Mutations in a nanobody directed at a Jiella cupredoxin domain

The starting design was a nanobody (VHH) modelled with a cupredoxin domain-containing protein from Jiella, and it had no reliable position on that target. Every structure here was predicted, and every verdict on binding was computed from those structures rather than measured.

Target sequence, possibly one domain of the protein: MASLSPAAFFRTALFTAACLAEFAVSPVSSAAAADVPTFEMTLKDHVFTPSEIEVPANQRFQIKLTNEDATPDEFDSHDLRVEKVVGGGQTGIIRIQPLVPGRYMFMGEYHAATARGVVTAK

Starting nanobody: QVQLQESGGGLVQPGGSLRLSCAASGSTSILYVMGWYRQVPGKERELVATIKSDGRARFADSARGRFTISRGNAKNTVYLQMNNLKPEDTAVYYCWSFDPPRGMPDTWGQGTQVTVSS

Backbone model:
Amino acid sequence: MASLSPAAFFRTALFTAACLAEFAVSPVSSAAAADVPTFEMTLKDHVFTPSEIEVPANQRFQIKLTNEDATPDEFDSHDLRVEKVVGGGQTGIIRIQPLVPGRYMFMGEYHAATARGVVTAK
Amino acid sequence: QVQLQESGGGLVQPGGSLRLSCAASGSTSILYVMGWYRQVPGKERELVATIKSDGRARFADSARGRFTISRGNAKNTVYLQMNNLKPEDTAVYYCWSFDPPRGMPDTWGQGTQVTVSS
Repeated sequence: MASLSPAAFFRTALFTAACLAEFAVSPVSSAAAADVPTFEMTLKDHVFTPSEIEVPANQRFQIKLTNEDATPDEFDSHDLRVEKVVGGGQTGIIRIQPLVPGRYMFMGEYHAATARGVVTAK
Repeated sequence: QVQLQESGGGLVQPGGSLRLSCAASGSTSILYVMGWYRQVPGKERELVATIKSDGRARFADSARGRFTISRGNAKNTVYLQMNNLKPEDTAVYYCWSFDPPRGMPDTWGQGTQVTVSS
């Protein structure tokens, strides 16, 4: 009776041991802060500096926009699919989805005559 | 080679109303955003209102509650209804358009004078 070791042969449920090892290692939430390339940008005198940036294609990135002007402006881009108001004297994070290679225009909508730029994805 | 033609400016008394119109030519597609800026002599051109092709509008604080903006996408027209006009609204009003999907630079009209006499 104790020699029903055919069930021990189903201890190829060694998959249980493999499962134990795999599920102990699912903490991937740290990627959100450390893995996103961040490009710093300043808005001053209604001009973005830098007004042109190069970003890696096919991966997420973000722009850290510091508005040094006293009045708010909006980082506005159809091409990047973002609209973000940044108050005077404040900093905003503009999160951008992966881009295929290309050129992507943006503006400060409140001062469109001067506040402009381009993101080039390569 | 979008060209913008404004109309509807003029002289009006305080508390009065004006409707500005702008028609774009030279585009076969619906322009992404159209709107109005204004300029007082000696000052920078400033936002009044914009409207995107999906109808989303944005207003300067000075215009909010008194002005409305609308557009006709089929003809690429934009309208600014200005109510309860004040002497401070006196400026040259410029039609503006920008169409990033076609990669074209923005375009400005020649301007139309609005004068609110006190």

Residues are numbered sequentially along each chain, without an antibody numbering scheme. Each design made one mutation in the nanobody and was compared with the current lead, initially the starting design.

1. Glutamine in place of Tyr32, in CDR1, was predicted to be deleterious. The mutation traded an aromatic ring for a flexible amide, but neither version docked reliably, so no contact could explain the result. Tyr32 was kept.

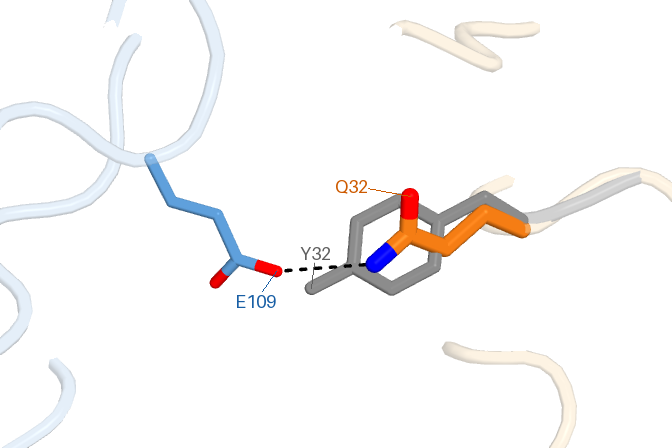
Glutamine in place of Tyr32 near target Glu109, with the old binder laid onto the new pose; in close-ups the old side chain is gray, the new one orange and target residues blue. Each close-up shows one of several predicted models, with close polar atoms joined by dashes; the text goes by what most predictions agree on, which may be fewer bonds.

2. Tyrosine in place of Arg58, in CDR2, gave a poorer predicted binder. A positive charge gave way to a neutral ring, and the nanobody's placement stayed uncertain.

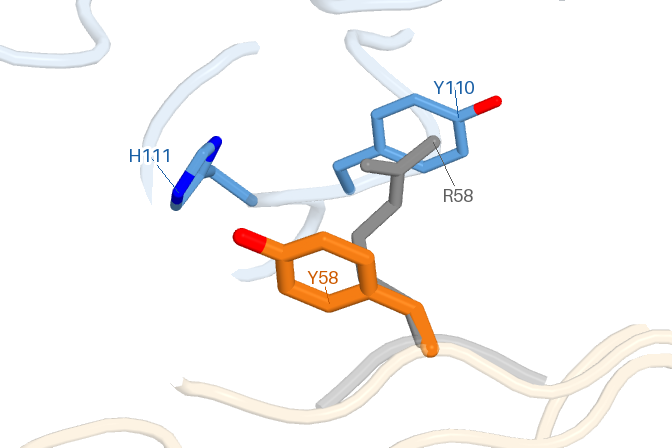
Tyrosine in place of Arg58 near target Tyr110 and His111, with the old binder laid onto the new pose.

3. Methionine in place of Tyr32 was expected to hurt. The complex again failed to settle. Neither a polar nor a hydrophobic flexible chain had matched tyrosine, which hinted that its ring mattered.

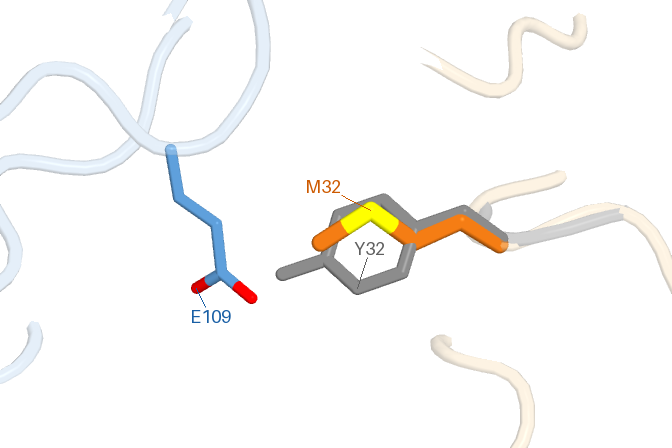
Methionine in place of Tyr32 near target Glu109, with the old binder laid onto the new pose.

4. With asparagine in place of Arg58, the design was a poorer predicted binder. The short amide kept some hydrogen-bonding ability but lacked arginine's reach and charge. No dependable pose emerged to show whether either mattered.

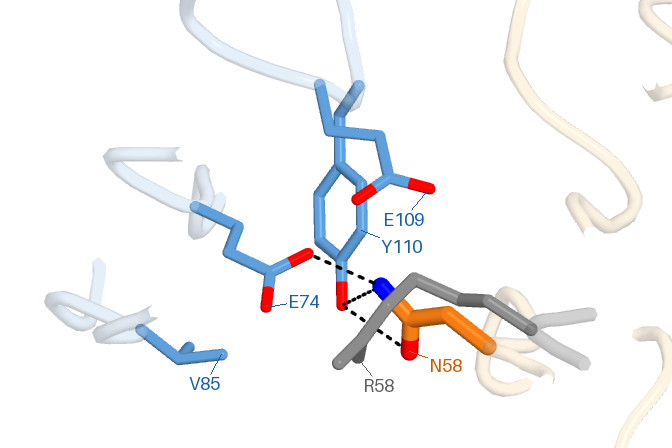
Asparagine in place of Arg58, with target Glu74, Val85, Glu109 and Tyr110.

5. Alanine in place of Lys52, in CDR2, was predicted to be deleterious. It cut a long, positive side chain to a methyl group, though with both poses uncertain no lost partner could be identified.

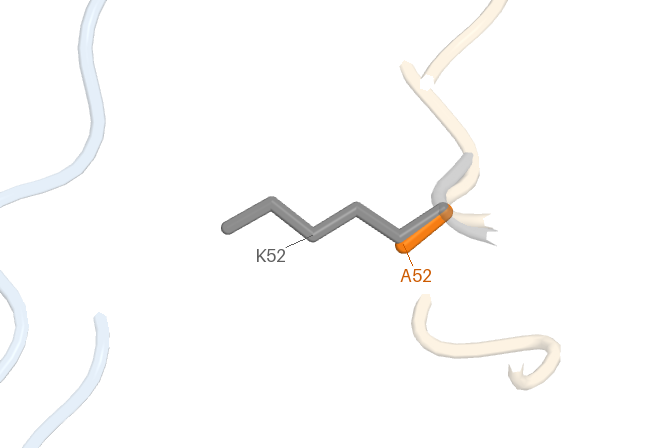
Alanine in place of Lys52, with the old binder laid onto the new pose and no target residue close enough to draw.

6. Isoleucine in place of Thr50, also in CDR2, was expected to hurt. It preserved threonine's branched shape while adding bulk and removing the hydroxyl. The docking remained too doubtful to reveal a cause.

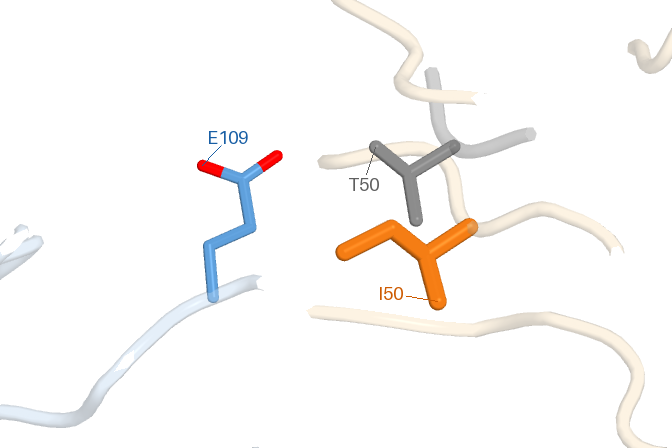
Isoleucine in place of Thr50, with target Glu109.

7. Isoleucine in place of Arg58 made a poorer predicted binder, still without a settled position. Aromatic, polar and aliphatic replacements had all fallen short, suggesting a role for the charge they lacked. The starting design remained the current lead.

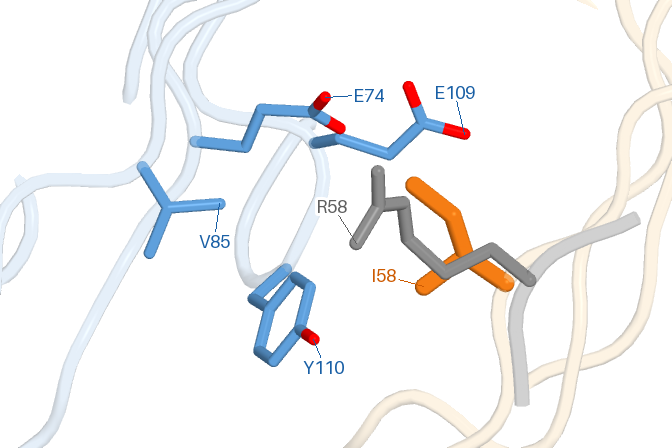
Isoleucine in place of Arg58, with target Glu74, Val85, Glu109 and Tyr110.

8. Tyrosine in place of Phe98, in CDR3, was predicted to be beneficial. The nanobody now took up a defined pose, with the ring resting against target Met107, whose sulfur-containing chain is a good partner for aromatic groups. The only chemical addition was a hydroxyl, and this packing did not explain why it should help. The design became the current lead.

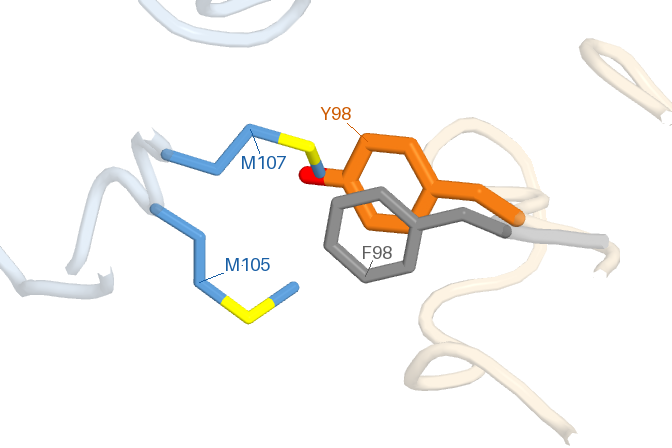
Tyrosine in place of Phe98, with target Met105 and Met107.

9. Tyrosine in place of Arg58, now alongside Tyr98, was expected to hurt. In the current lead, Arg58 formed a salt bridge with target Glu74 and lay against target Tyr110. With the mutation, the defined pose was lost. Tyrosine could offer packing but no charge, so pairing with the glutamate probably helped hold the nanobody in place. Arg58 was retained.

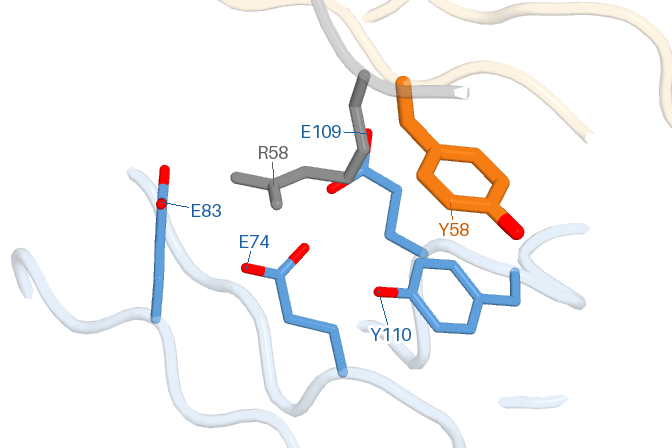
Tyrosine in place of Arg58, with target Glu74, Glu83, Glu109 and Tyr110.

10. With lysine in place of Val33, in CDR1, the design was a far better predicted binder. Valine had made no consistent contact, whereas lysine formed salt bridges with target Asp76 and Glu109. Its long chain evidently delivered a positive charge to carboxylates that valine could neither reach nor complement. Elsewhere, nanobody Glu44 lost a hydrogen bond to target His46, and nanobody Arg56 lost a salt bridge with target Glu83, but the new pairing apparently outweighed both. Lys33 joined Tyr98 in the current lead.

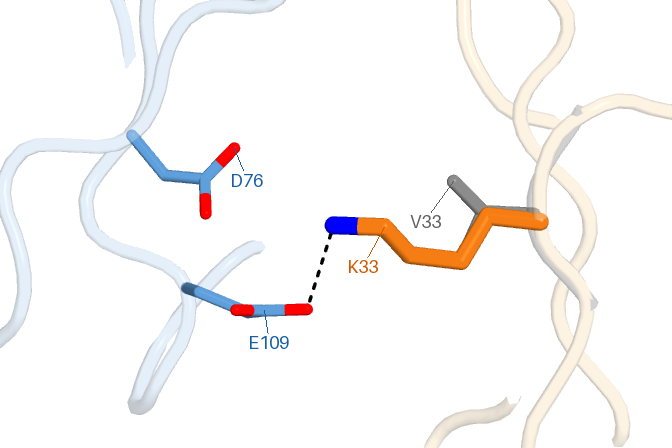
Lysine in place of Val33, with target Asp76 and Glu109.

11. Aspartate in place of Pro100, in CDR3, was predicted to be deleterious. Proline had packed against His78 in a target loop, while aspartate found no lasting partner. Losing that packing and the backbone restraint of proline's ring were both plausible costs.

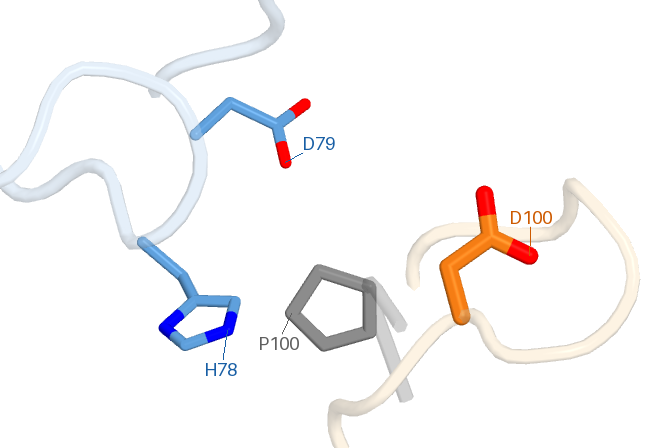
Aspartate in place of Pro100, with target His78 and Asp79.

12. Phenylalanine in place of Tyr98, restoring the original residue, was predicted to be neutral. Either ring lay against target Met107. Nanobody Pro105 gained contact with target Met105, while nanobody Pro101 lost its contact with target His78. With Lys33 present, the hydroxyl seemed dispensable, though the current lead kept Tyr98.

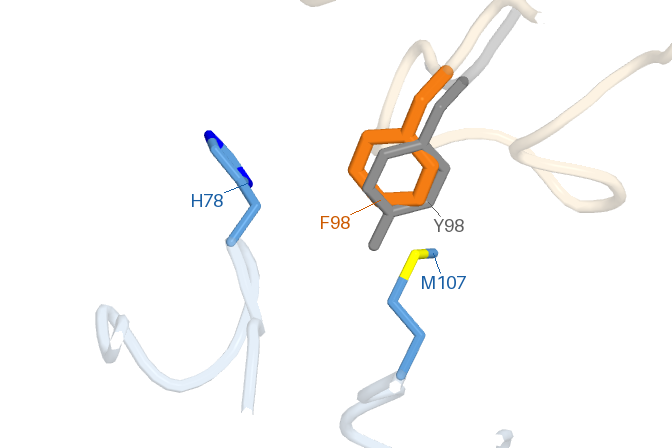
Phenylalanine in place of Tyr98, with target His78 and Met107.

13. Arginine in place of Pro100 gave a poorer predicted binder. Instead of resting on target His78, the new side chain merely grazed target Asp79, forming no salt bridge. The neighboring Pro101 also came away from His78, suggesting that the CDR3 loop had been disturbed. Neither charge had served at position 100.

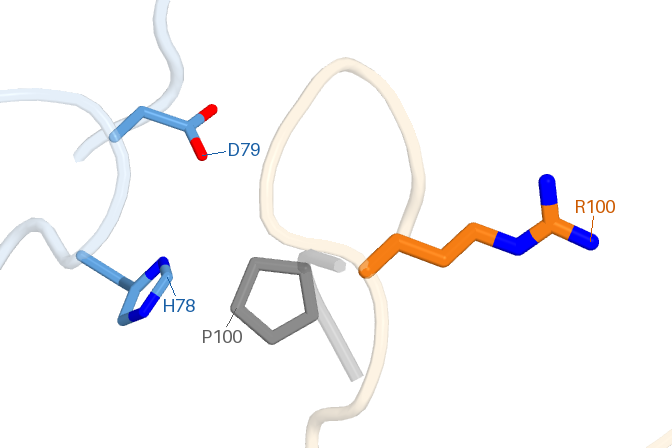
Arginine in place of Pro100, with target His78 and Asp79.

14. Arginine in place of Lys33 was expected to hurt. It kept the salt bridges with target Asp76 and Glu109 and added one with target Glu83, so the contacts alone did not account for the decline. Lysine's compact ammonium group may have fitted among the carboxylates better than the broad guanidinium. Lys33 stayed.

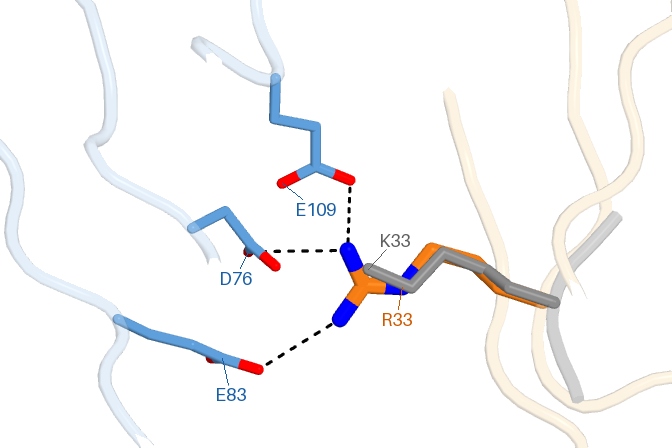
Arginine in place of Lys33, with target Asp76, Glu83 and Glu109.

15. Glutamine in place of Pro101, in CDR3, left predicted binding about the same. Proline had lain against target His78, and glutamine made no persistent contact, so this packing appeared to contribute little. The current lead was unchanged.

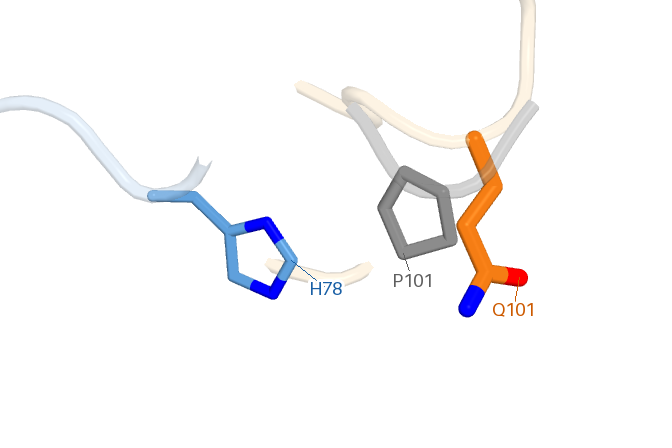
Glutamine in place of Pro101, with target His78.

16. Glutamine in place of Pro100 was predicted to be deleterious. It still packed against target His78 and also reached target Asp79, while nanobody Glu44 regained its hydrogen bond to target His46. Lost contact therefore could not explain every decline at this position. The likelier common cause was removal of the proline ring, which restricts the backbone and may have held CDR3 in a suitable shape.

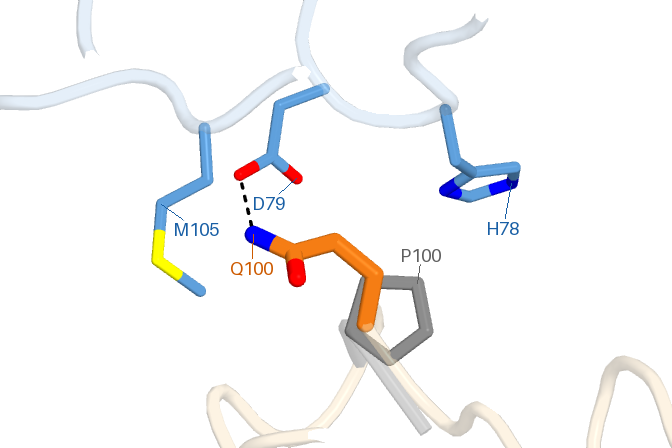
Glutamine in place of Pro100, with target His78, Asp79 and Met105.

17. Serine in place of Lys33 produced a much poorer predicted binder. The salt bridges from this position to target Asp76 and Glu109 vanished, leaving the short, neutral side chain only brushing Glu109. Nanobody Lys52 paired with target Asp76 and nanobody Arg56 with target Glu83, but these did not compensate. Where the positive charge sat appeared to matter greatly.

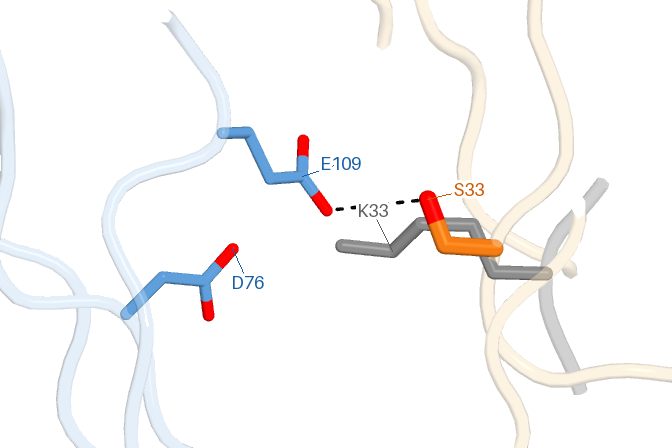
Serine in place of Lys33, with target Asp76 and Glu109.

18. Isoleucine in place of Tyr98 was expected to help. Tyrosine had packed against target Met107, whereas isoleucine made only glancing contact with it, so added contact here was not the explanation. A smaller hydrophobic side chain may have let the surrounding residues settle more comfortably. This design became the current lead.

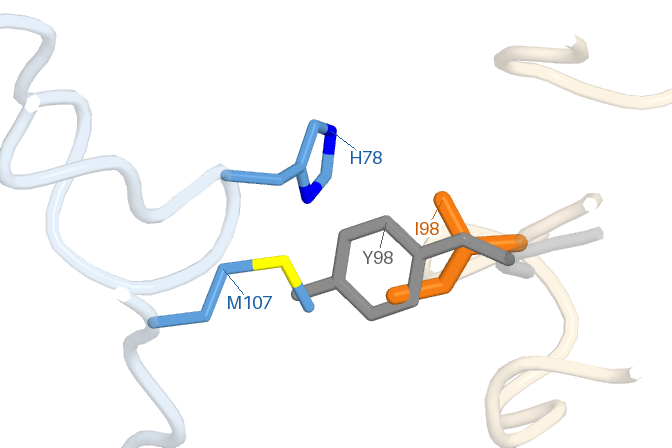
Isoleucine in place of Tyr98, with target His78 and Met107.

The best design overall carried lysine in place of Val33 and isoleucine in place of Phe98. It was a far better predicted binder than the starting design, and its interface was modelled with confidence.

Final nanobody: QVQLQESGGGLVQPGGSLRLSCAASGSTSILYKMGWYRQVPGKERELVATIKSDGRARFADSARGRFTISRGNAKNTVYLQMNNLKPEDTAVYYCWSIDPPRGMPDTWGQGTQVTVSS

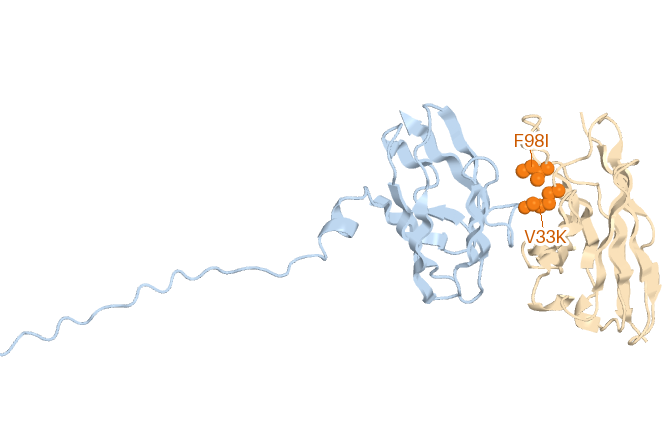
The whole final complex, with the target pale blue, the nanobody pale orange and the side chains that differ from the start as orange spheres.

The predictions favored, above all, well-placed positive charge against the target's acidic patch. Nanobody Lys33 bridged target Asp76, on a strand, and Glu109, in a loop, and it outperformed valine, serine and even arginine. In the final model, nanobody Arg58 paired with target Glu74 and Glu83, Lys52 paired with Glu83, and Thr50 hydrogen-bonded to Glu109. These contacts offered a plausible reason to keep the charges and hydroxyl of CDR2, although most replacements there were judged without a reliable pose.

Beside the acidic patch, the predictions favored ring-shaped and hydrophobic side chains. Nanobody Tyr32, Pro100 and Pro101 lay against target His78; tyrosine at 32 and proline at 100 were preferred, while position 101 tolerated glutamine. Nanobody Trp96 packed against target Met107, and nearby position 98 did best with isoleucine.

The remaining contacts were never tested by mutation. In the nanobody framework, Tyr37 hydrogen-bonded to the backbone of target Glu109, Leu47 met target Tyr110 through packing and a backbone hydrogen bond, and Tyr37, Arg45 and Trp108 together covered target Ala112 and Ala113. In CDR3, Asp106 formed a salt bridge with target Arg116.

The predictions argued against removing the positive charge at positions 33, 52 or 58, and against replacing Tyr32, Thr50 or Pro100 with the residues tried. They also discouraged pursuing extra contacts for their own sake: Arg33 and Gln100 each touched more of the target, and each gave a poorer predicted binder.